Interviewer: The target is acyl carrier protein from Bacteria, and the binder is a nanobody, with each chain numbered straight through from its first residue.
Target: MPVTQQYIDEIREIVAEALEIEPEEMTETSSFVDDHDGDSLRAIEILARLEKRYGVEIPQSELPKMGNLRAVYDVVAERANWDS
Starting binder: QVQLQESGGGLVQAGGSLRLSCAASGRISSLDVMGWFRQAPGKEREFVATVVLISGSIVYADFVKGRFTLSRDNAKNMVYLQMNSLKPEDTAVYYCGAGKNLFTANDPGKIDYWGQGTQVTVSS

Predicted starting complex, target first:
């Protein structure tokens, strides 16, 4: 039933590992660029790990929409059709 | 250091077309994204279209609705914006922008390099 929170927690772990931070440093709205030193290399790594983990395809042009944890969840959920 | 130079602006009647060009020179290998932004009088600069340079993936602002097409010539380090079905509300200074961060590719406040701008005026 609370599968949404499980996905958010999984994505938090994936993103935190790519950003080389602890998951607890990241909030749903903290900025990868402004708060966590996110750059293009980390962005590509995050994208590749999400595609592999969830079996989805996410064009690199979607990266500007994926600047915080909440936004990443929204993109992945849409592409994986989770919110049904 | 990167320099961007736009050309191709002008005055056109509604329904008309213009093609903008942007030439990039300097240390262009450090760029992750290039594209077009615009600023109408009294408004903030806004995203129009950008391309991720390594993959060729392109995104357009919602208001474009198929009227504009971004293209590029990698051999000449050129990026173009073909603007069709122009409307008076498209009147603005159009800027070529280039950035070094894919997360912020569409955010004018985070773009690293700008051209001087080229005026596009669409009369009704």
């Amino acid at each position: 039933m609370p599968v949404t929170q499980q996905y958010i927690d999984e994505i938090r772990e994936i993103v935190a590992e790519a950003l080389e931070i602890e998951p607890e440093e990241m909030t749903e709205t903290s900025s990868f660029v402004d708060d966590h030193d996110g750059d293009s290399l980390r962005a590509i790594e995050i994208l590749a790990r999400l595609e592999k983990r969830y079996g989805v395809e996410i064009p690199q042009s979607e990266l500007p929409k994926m600047g915080n944890l909440r936004a990443v969840y929204d993109v992945v959920a849409e592409r994986a059709n989770w919110d049904s | 250091q990167v320099q961007l130079q736009e050309s191709g602006g002008g005055l056109v009647q509604a329904g008309g077309s213009l093609r903008l060009s942007c030439a990039a020179s300097g240390r262009i290998s450090s760029l992750d994204v290039m594209g077009w932004f615009r600023q109408a009088p009294g408004k903030e600069r806004e995203f129009v279209a950008t391309v991720v340079l390594i993959s060729g993936s392109i995104v357009y602002a919602d208001f474009v609705k198929g009227r504009f097409t971004l293209s590029r010539d990698n051999a000449k380090n050129m990026v173009y914006l073909q603007m069709n079905s122009l409307k008076p509300e498209d009147t603005a200074v159009y800027y070529c922008g280039a950035g070094k961060n894919l997360f912020t590719a569409n955010d004018p406040g985070k773009i690293d390099y700008w051209g001087q701008g080229t005026q596009v005026t669409v009369s009704s």
Structures and outcomes alike here are computed, not measured: each effect is read from a predicted complex and judged at the binding interface. Assess whether N101->S damages binding to the target.

Designer: N101 sits in CDR3. Its side chain hydrogen-bonds to the backbone of the target's G38 and rests against D39, both in a loop. The prediction says the swap does damage binding, and badly, so the starting design remains the running best. The mutant's interface isn't modelled confidently enough to read new contacts. Serine is polar but shorter, so it may not reach G38 as asparagine does.

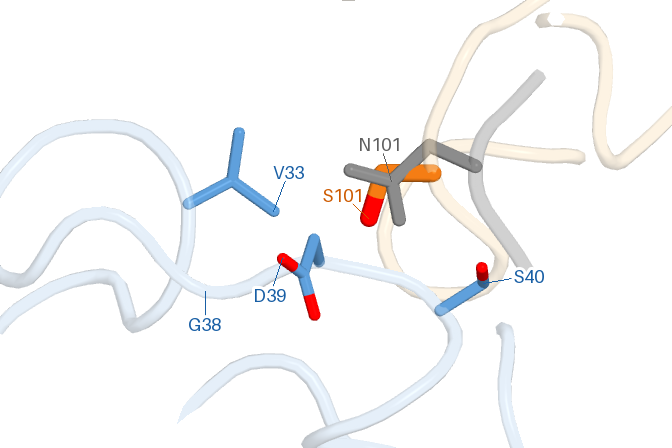
N101->S in close-up, with the old side chain in gray, the new one in orange and target residues V33, G38, D39 and S40 in blue. Here and below, any dashes link polar atoms that lie close in one sampled model; the discussion ignores those that don't recur across predictions.

Interviewer: Next is a triple mutant, V52->L + I58->L + N106->D. What is the expected affinity change?

Designer: V52 and I58 are in CDR2, where V52 packs against the target's Q60 and I58 only grazes S61. N106, in CDR3, leans on P64. An increase is predicted, a plain one, and all three swaps carry forward into the running best. The new residues keep their predecessors' contacts. Nearby, the binder's V59 now also meets P64, while S57 gives up its hydrogen bonds to S61. Those contacts don't explain the gain, and with three swaps made together, none can claim it.

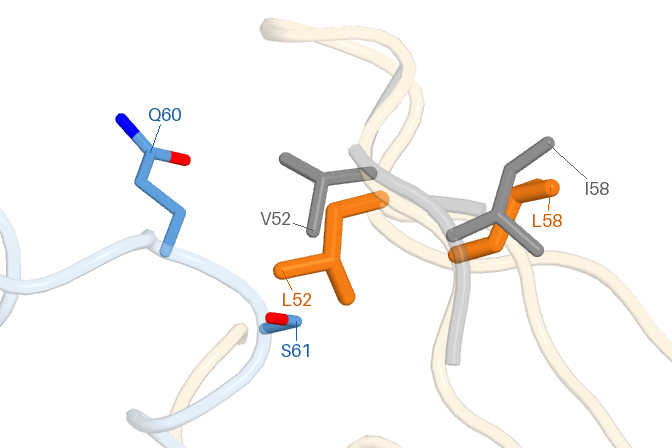
V52->L and I58->L in close-up, with target residues Q60 and S61.

Interviewer: Back to 101, this time with an aromatic. How does N101->F alter the interaction between binder and target?

Designer: The asparagine still has its hydrogen bond to G38's backbone and its contact with D39. With phenylalanine the interaction is predicted to be greatly diminished, so the running best stands. No trustworthy placement of the new side chain emerges. Phenylalanine's side chain can't hydrogen-bond, which probably costs the link to G38.

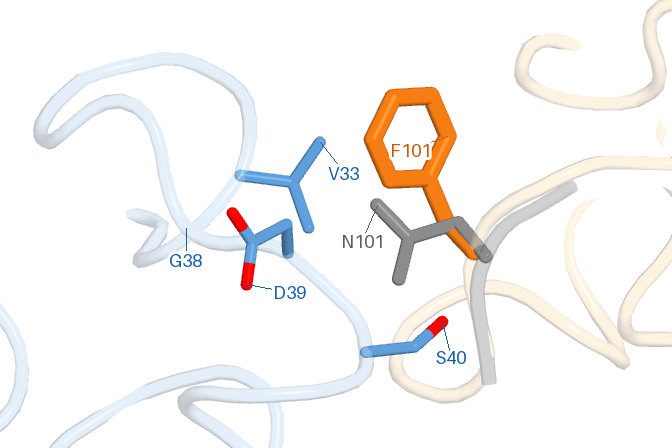
N101->F in close-up, with target residues V33, G38, D39 and S40.

Interviewer: Now its neighbor, F103->T. Does this mutant retain less affinity for the target than the running best?

Designer: F103 is the CDR3 residue with the most neighbors: F32, V33, G38, D39, A43 and M66 on the target. Yes, the mutant is predicted to retain far less, and the swap is dropped. The model gives no dependable contacts for T103. Threonine is much smaller and has no ring, so it likely leaves much of that largely greasy pocket unfilled.

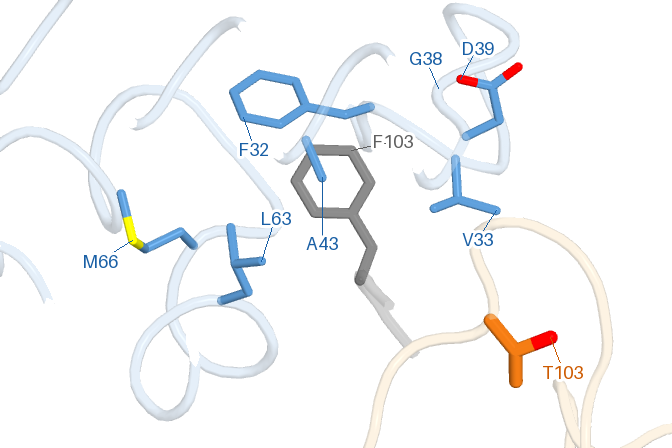
F103->T, laid onto the earlier design's pose, with target residues F32, V33, G38, D39, A43, L63 and M66.

Interviewer: What about an aromatic that also carries a hydroxyl? Can you tell me whether N101->Y improves or worsens binding to the target?

Designer: The residue being replaced is the same asparagine, bonded to G38 and touching D39. The prediction is that tyrosine worsens binding, by a wide margin, and the running best is unchanged. This time the contacts are readable. Y101 packs on V33 and D39, but the bond to G38 is gone. The loop also shifts: the backbone hydrogen bond to S40 passes from L102 to K100, and F103 trades D39 for I46. Tyrosine's bulk probably forces that rearrangement.

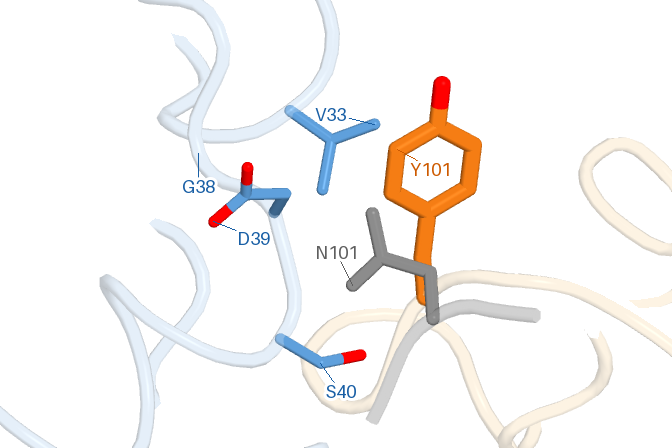
N101->Y in close-up, with target residues V33, G38, D39 and S40.

Interviewer: Between those two positions is L102. Assess whether L102->Y damages binding to the target.

Designer: L102's backbone hydrogen-bonds to S40, and its side chain packs on S40, I44 and L63, all in target helices. The swap isn't predicted to do damage; computed binding plainly improves, and Y102 joins the running best. Y102 keeps every one of those contacts, while S57 in CDR2 loses its packing on S61. The contact list doesn't account for the gain, though a larger aromatic surface over I44 and L63 may help.

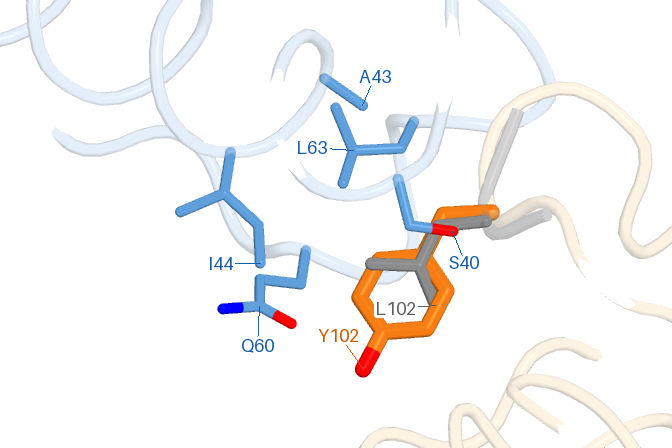
L102->Y in close-up, with target residues S40, A43, I44, Q60 and L63.

Interviewer: Another triple: D32->K + S55->Y + F103->S. What is the expected affinity change for this mutant?

Designer: D32, in CDR1, hydrogen-bonds to S40; S55, in CDR2, hydrogen-bonds to Q60; F103 fills its pocket around V33 and A43. A large decrease is predicted, and none of the three is kept. The model settles on no reliable position for any new residue. Reversing a charge, enlarging a small residue and removing a ring could each hurt, but this mutant can't separate them.

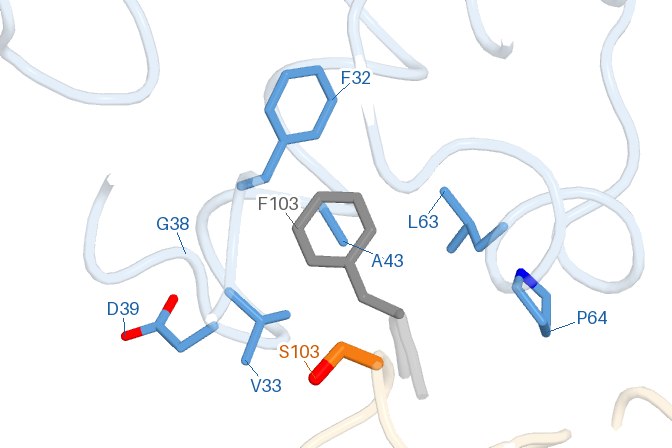
F103->S, laid onto the earlier design's pose, with target residues F32, V33, G38, D39, A43, L63 and P64.

Interviewer: And S57->G + V59->Q + D106->Y? How does that trio alter the interaction?

Designer: S57 now lies only at the fringe of Q60 and S61. V59 packs on S61 and P64, and D106 also sits against P64. The interaction is predicted to be strongly diminished, so the running best holds. The new contacts can't be read with confidence. Putting polar glutamine in place of greasy valine beside P64 is one plausible cost, but the blame can't be divided among the three.

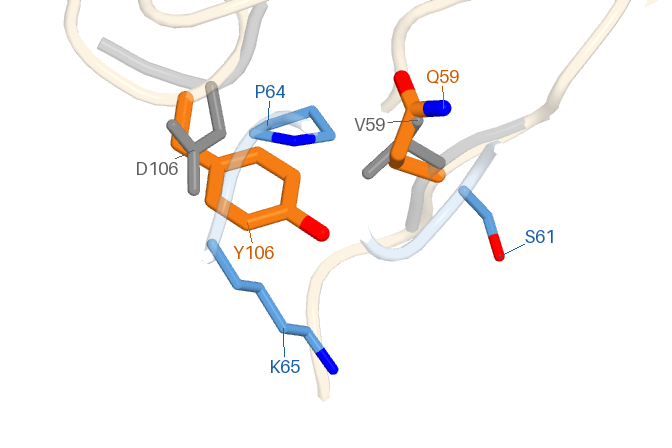
D106->Y and V59->Q in close-up, with target residues S61, P64 and K65.

Interviewer: Take S57 alone, then. Does the S57->Y mutant retain less affinity for the target than the running best?

Designer: The serine makes only faint contact with Q60 and S61, so there is little to lose directly. Even so, yes: the mutant is predicted to retain less, a plain drop rather than a collapse, and S57 stays. Y57 does gain packing on P59 and Q60, but F103 loses its touch on D39. Tyrosine's size may disturb the fit more than its new contacts repay.

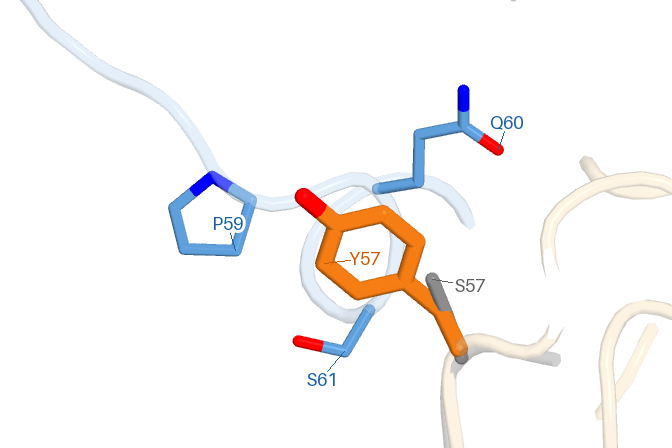
S57->Y in close-up, with target residues P59, Q60 and S61.

Interviewer: Can you tell me whether S55->L + N101->V + Y102->K improves or worsens binding to the target?

Designer: S55 and N101 supply side-chain hydrogen bonds, to Q60 and to G38's backbone. Y102 packs on S40, I44 and L63. The trio is predicted to worsen binding severely, and the running best doesn't change. No confident contacts come out of the model. Leucine and valine can't make side-chain hydrogen bonds, and lysine brings a charge to a partly greasy patch, but which swap matters most is unknown.

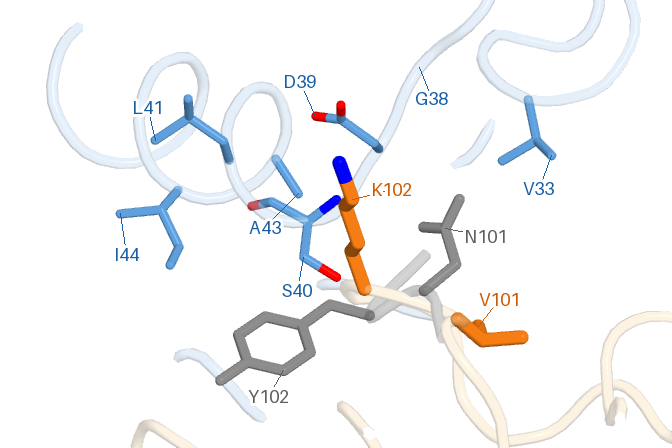
Y102->K and N101->V, laid onto the earlier design's pose, with target residues V33, G38, D39, S40, L41, A43 and I44.

Interviewer: F103->Y keeps the ring and adds a hydroxyl. Assess whether it damages binding to the target.

Designer: F103 still packs on F32, V33, G38, D39, A43 and M66. By prediction the swap does damage binding, and heavily, so phenylalanine stays. Yet Y103 holds nearly all of those neighbors, losing D39 and picking up G67. The contacts alone hardly explain so large a drop. The likeliest reason is that the extra hydroxyl is poorly accommodated among mostly greasy neighbors.

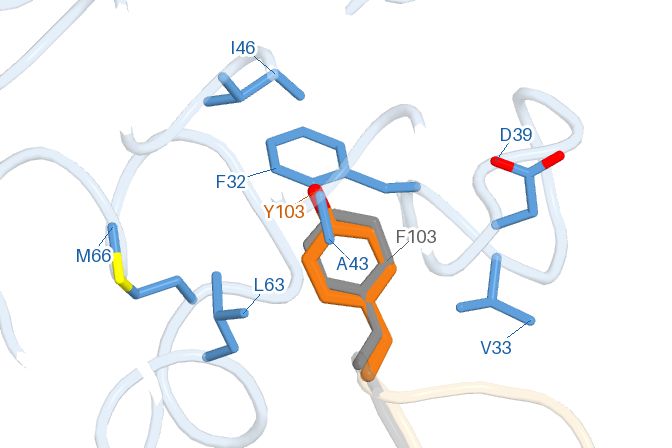
F103->Y in close-up, with target residues F32, V33, D39, A43, I46, L63 and M66.

Interviewer: L58->N puts a polar side chain into CDR2. What is the expected affinity change?

Designer: L58 sits at the edge, only just within reach of S61. None to speak of is predicted, and the running best keeps its leucine. N58 is just as marginal to S61. A side chain with so little contact probably has little say in binding, whether greasy or polar.

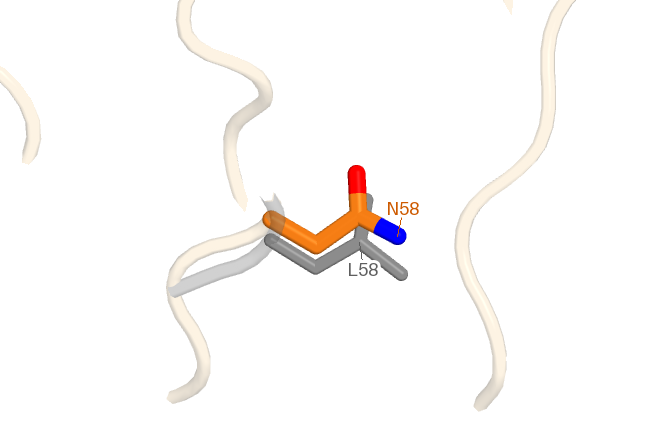
L58->N in close-up, with no target residue near enough to be drawn.

Interviewer: How does L58->A + N101->Q + D106->W alter the interaction between the binder and the target?

Designer: L58 is that marginal residue, N101 holds G38's backbone and touches D39, and D106 rests on P64. The interaction is predicted to be greatly diminished, and all three swaps are discarded. The model offers no reliable contacts for them. Glutamine has asparagine's amide on a longer side chain, so length may matter at 101, but tryptophan's bulk at 106 could be as much to blame.

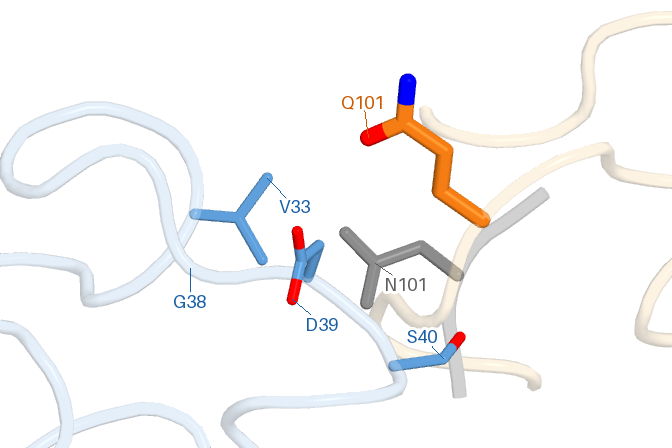
N101->Q, laid onto the earlier design's pose, with target residues V33, G38, D39 and S40.

Interviewer: Does the Y102->Q mutant retain less affinity for the target than the running best?

Designer: Y102 has its backbone hydrogen bond to S40 and its packing on S40, I44 and L63. Yes, the mutant is predicted to retain much less, so tyrosine stays. Q102 keeps the backbone bond and the touch on S40 but loses I44 and L63. Elsewhere in the binder, I54 picks up I44 and S57 picks up Q60, apparently too little to compensate. Glutamine is polar and has no ring, a poor match for those two greasy residues.

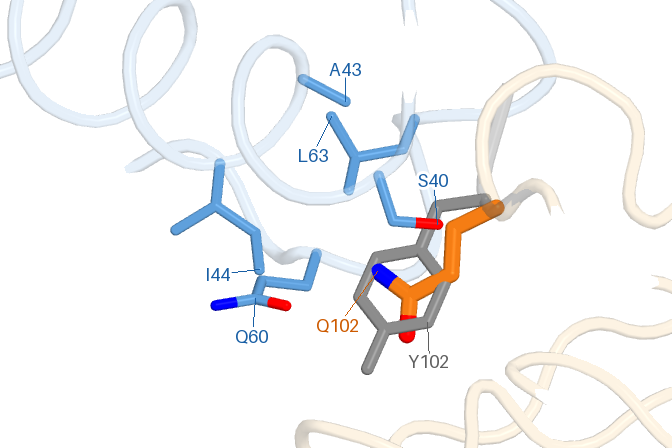
Y102->Q in close-up, with target residues S40, A43, I44, Q60 and L63.

Interviewer: Can you tell me whether D106->V improves or worsens binding to the target?

Designer: D106 packs on P64, at the end of a target helix. Valine is predicted to worsen binding, plainly though not drastically, and the aspartate remains. V106 still packs on P64, but V59 loses its contact there and Y102 loses L63. So greasy contact with the proline isn't enough by itself; the loss of aspartate's charge or polarity may matter, though the contacts don't show how.

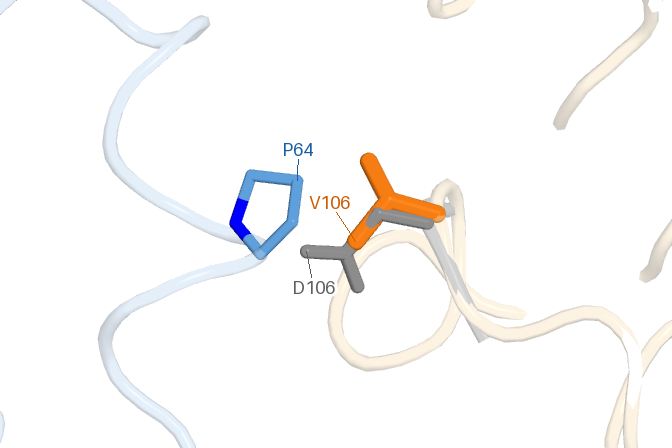
D106->V in close-up, with target residue P64.

Interviewer: Over to CDR1. Assess whether D32->Y damages binding to the target.

Designer: D32 makes one contact, a hydrogen bond to S40. The prediction is that the swap does cause damage, a great deal of it, and the running best stands. Y32 packs on S40 without that hydrogen bond. K100's backbone bonds to S40 instead, and F103 drops D39. Tyrosine is bulkier and lacks the negative charge, and either difference could be responsible.

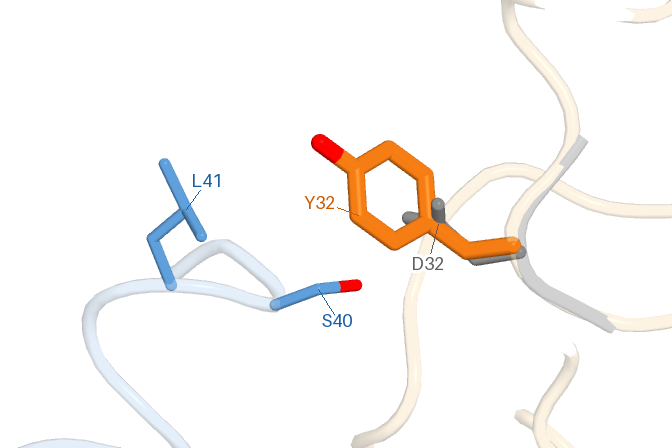
D32->Y in close-up, with target residues S40 and L41.

Interviewer: D32->N is a far gentler change in size. What is the expected affinity change?

Designer: The same hydrogen bond to S40 is at stake. Again a large decrease is predicted, and D32 is retained. N32 hardly reaches S40, and the same side effects appear: K100's backbone bonds to S40 and F103 loses D39. Since asparagine is nearly aspartate's size, the missing negative charge is the likelier culprit.

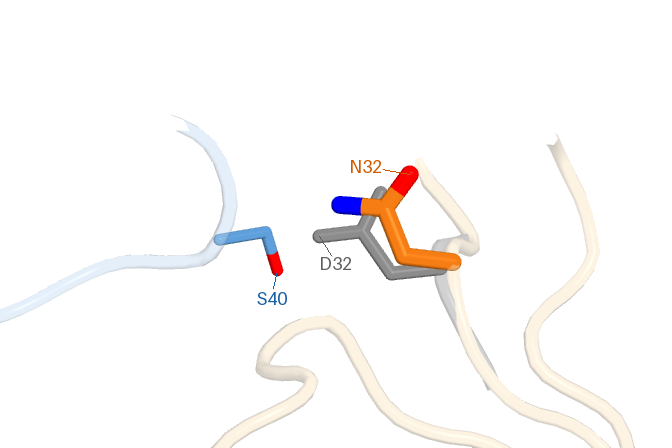
D32->N in close-up, with target residue S40.

Interviewer: Last, L58->F + Y102->D + T104->S. How does this trio alter the interaction?

Designer: L58 barely meets S61, Y102 covers I44 and L63, and T104 packs on V33. The interaction is predicted to be greatly diminished, and nothing is carried forward. The new contacts can't be trusted. A charged aspartate facing I44 and L63 is a likely problem, but the mutant doesn't isolate it.

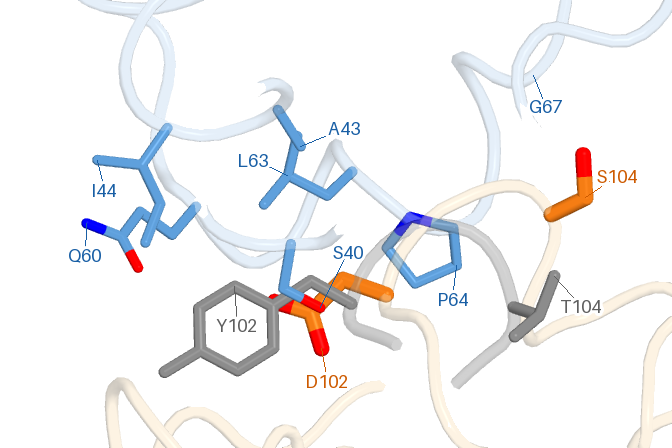
Y102->D and T104->S in close-up, with target residues S40, A43, I44, Q60, L63, P64 and G67.

Interviewer: So which design finishes as the overall best?

Designer: The one carrying V52->L + I58->L + N106->D and then L102->Y. It is predicted to bind far better than the starting design.
Final binder: QVQLQESGGGLVQAGGSLRLSCAASGRISSLDVMGWFRQAPGKEREFVATVLLISGSLVYADFVKGRFTLSRDNAKNMVYLQMNSLKPEDTAVYYCGAGKNYFTADDPGKIDYWGQGTQVTVSS

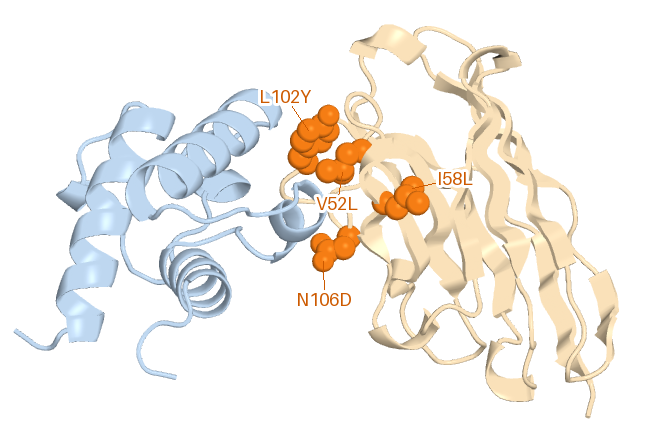
The whole final complex, with the target in pale blue, the binder in pale orange and the side chains that differ from the start as orange spheres.

Interviewer: What does this target want from a binder?

Designer: The predictions favor a CDR3 that sets different side chains against different parts of the site. Position 103 wants phenylalanine: among F32, V33, A43 and M66, even tyrosine fares much worse. Position 102 favors a large aromatic over I44 and L63; tyrosine beats leucine, and glutamine loses badly. Position 101 wants asparagine, bonded to G38's backbone. Serine, phenylalanine and tyrosine all fail there, and valine and glutamine do no better, though only in company.

In CDR1, position 32 wants aspartate facing S40, since neither asparagine nor tyrosine replaces it. At 106, aspartate is favored over valine beside P64, for reasons the contacts leave open.

CDR2 is less settled. Keep 57 small, as tyrosine costs affinity there. Position 58 tolerates leucine or asparagine. S55's bond to Q60 and V59's packing on S61 and P64 look worth keeping, but their swaps were only tried in groups, as were leucine at 52 and serine at 104. K110, which forms a salt bridge with the target's D34, was never changed, so its importance is untested.

What to avoid is polar or shrunken side chains in the greasy pockets, bulk at 101 or 57, and the loss of the negative charge at 32. All of this is what the predictions favor; whether any of these designs really binds remains unknown.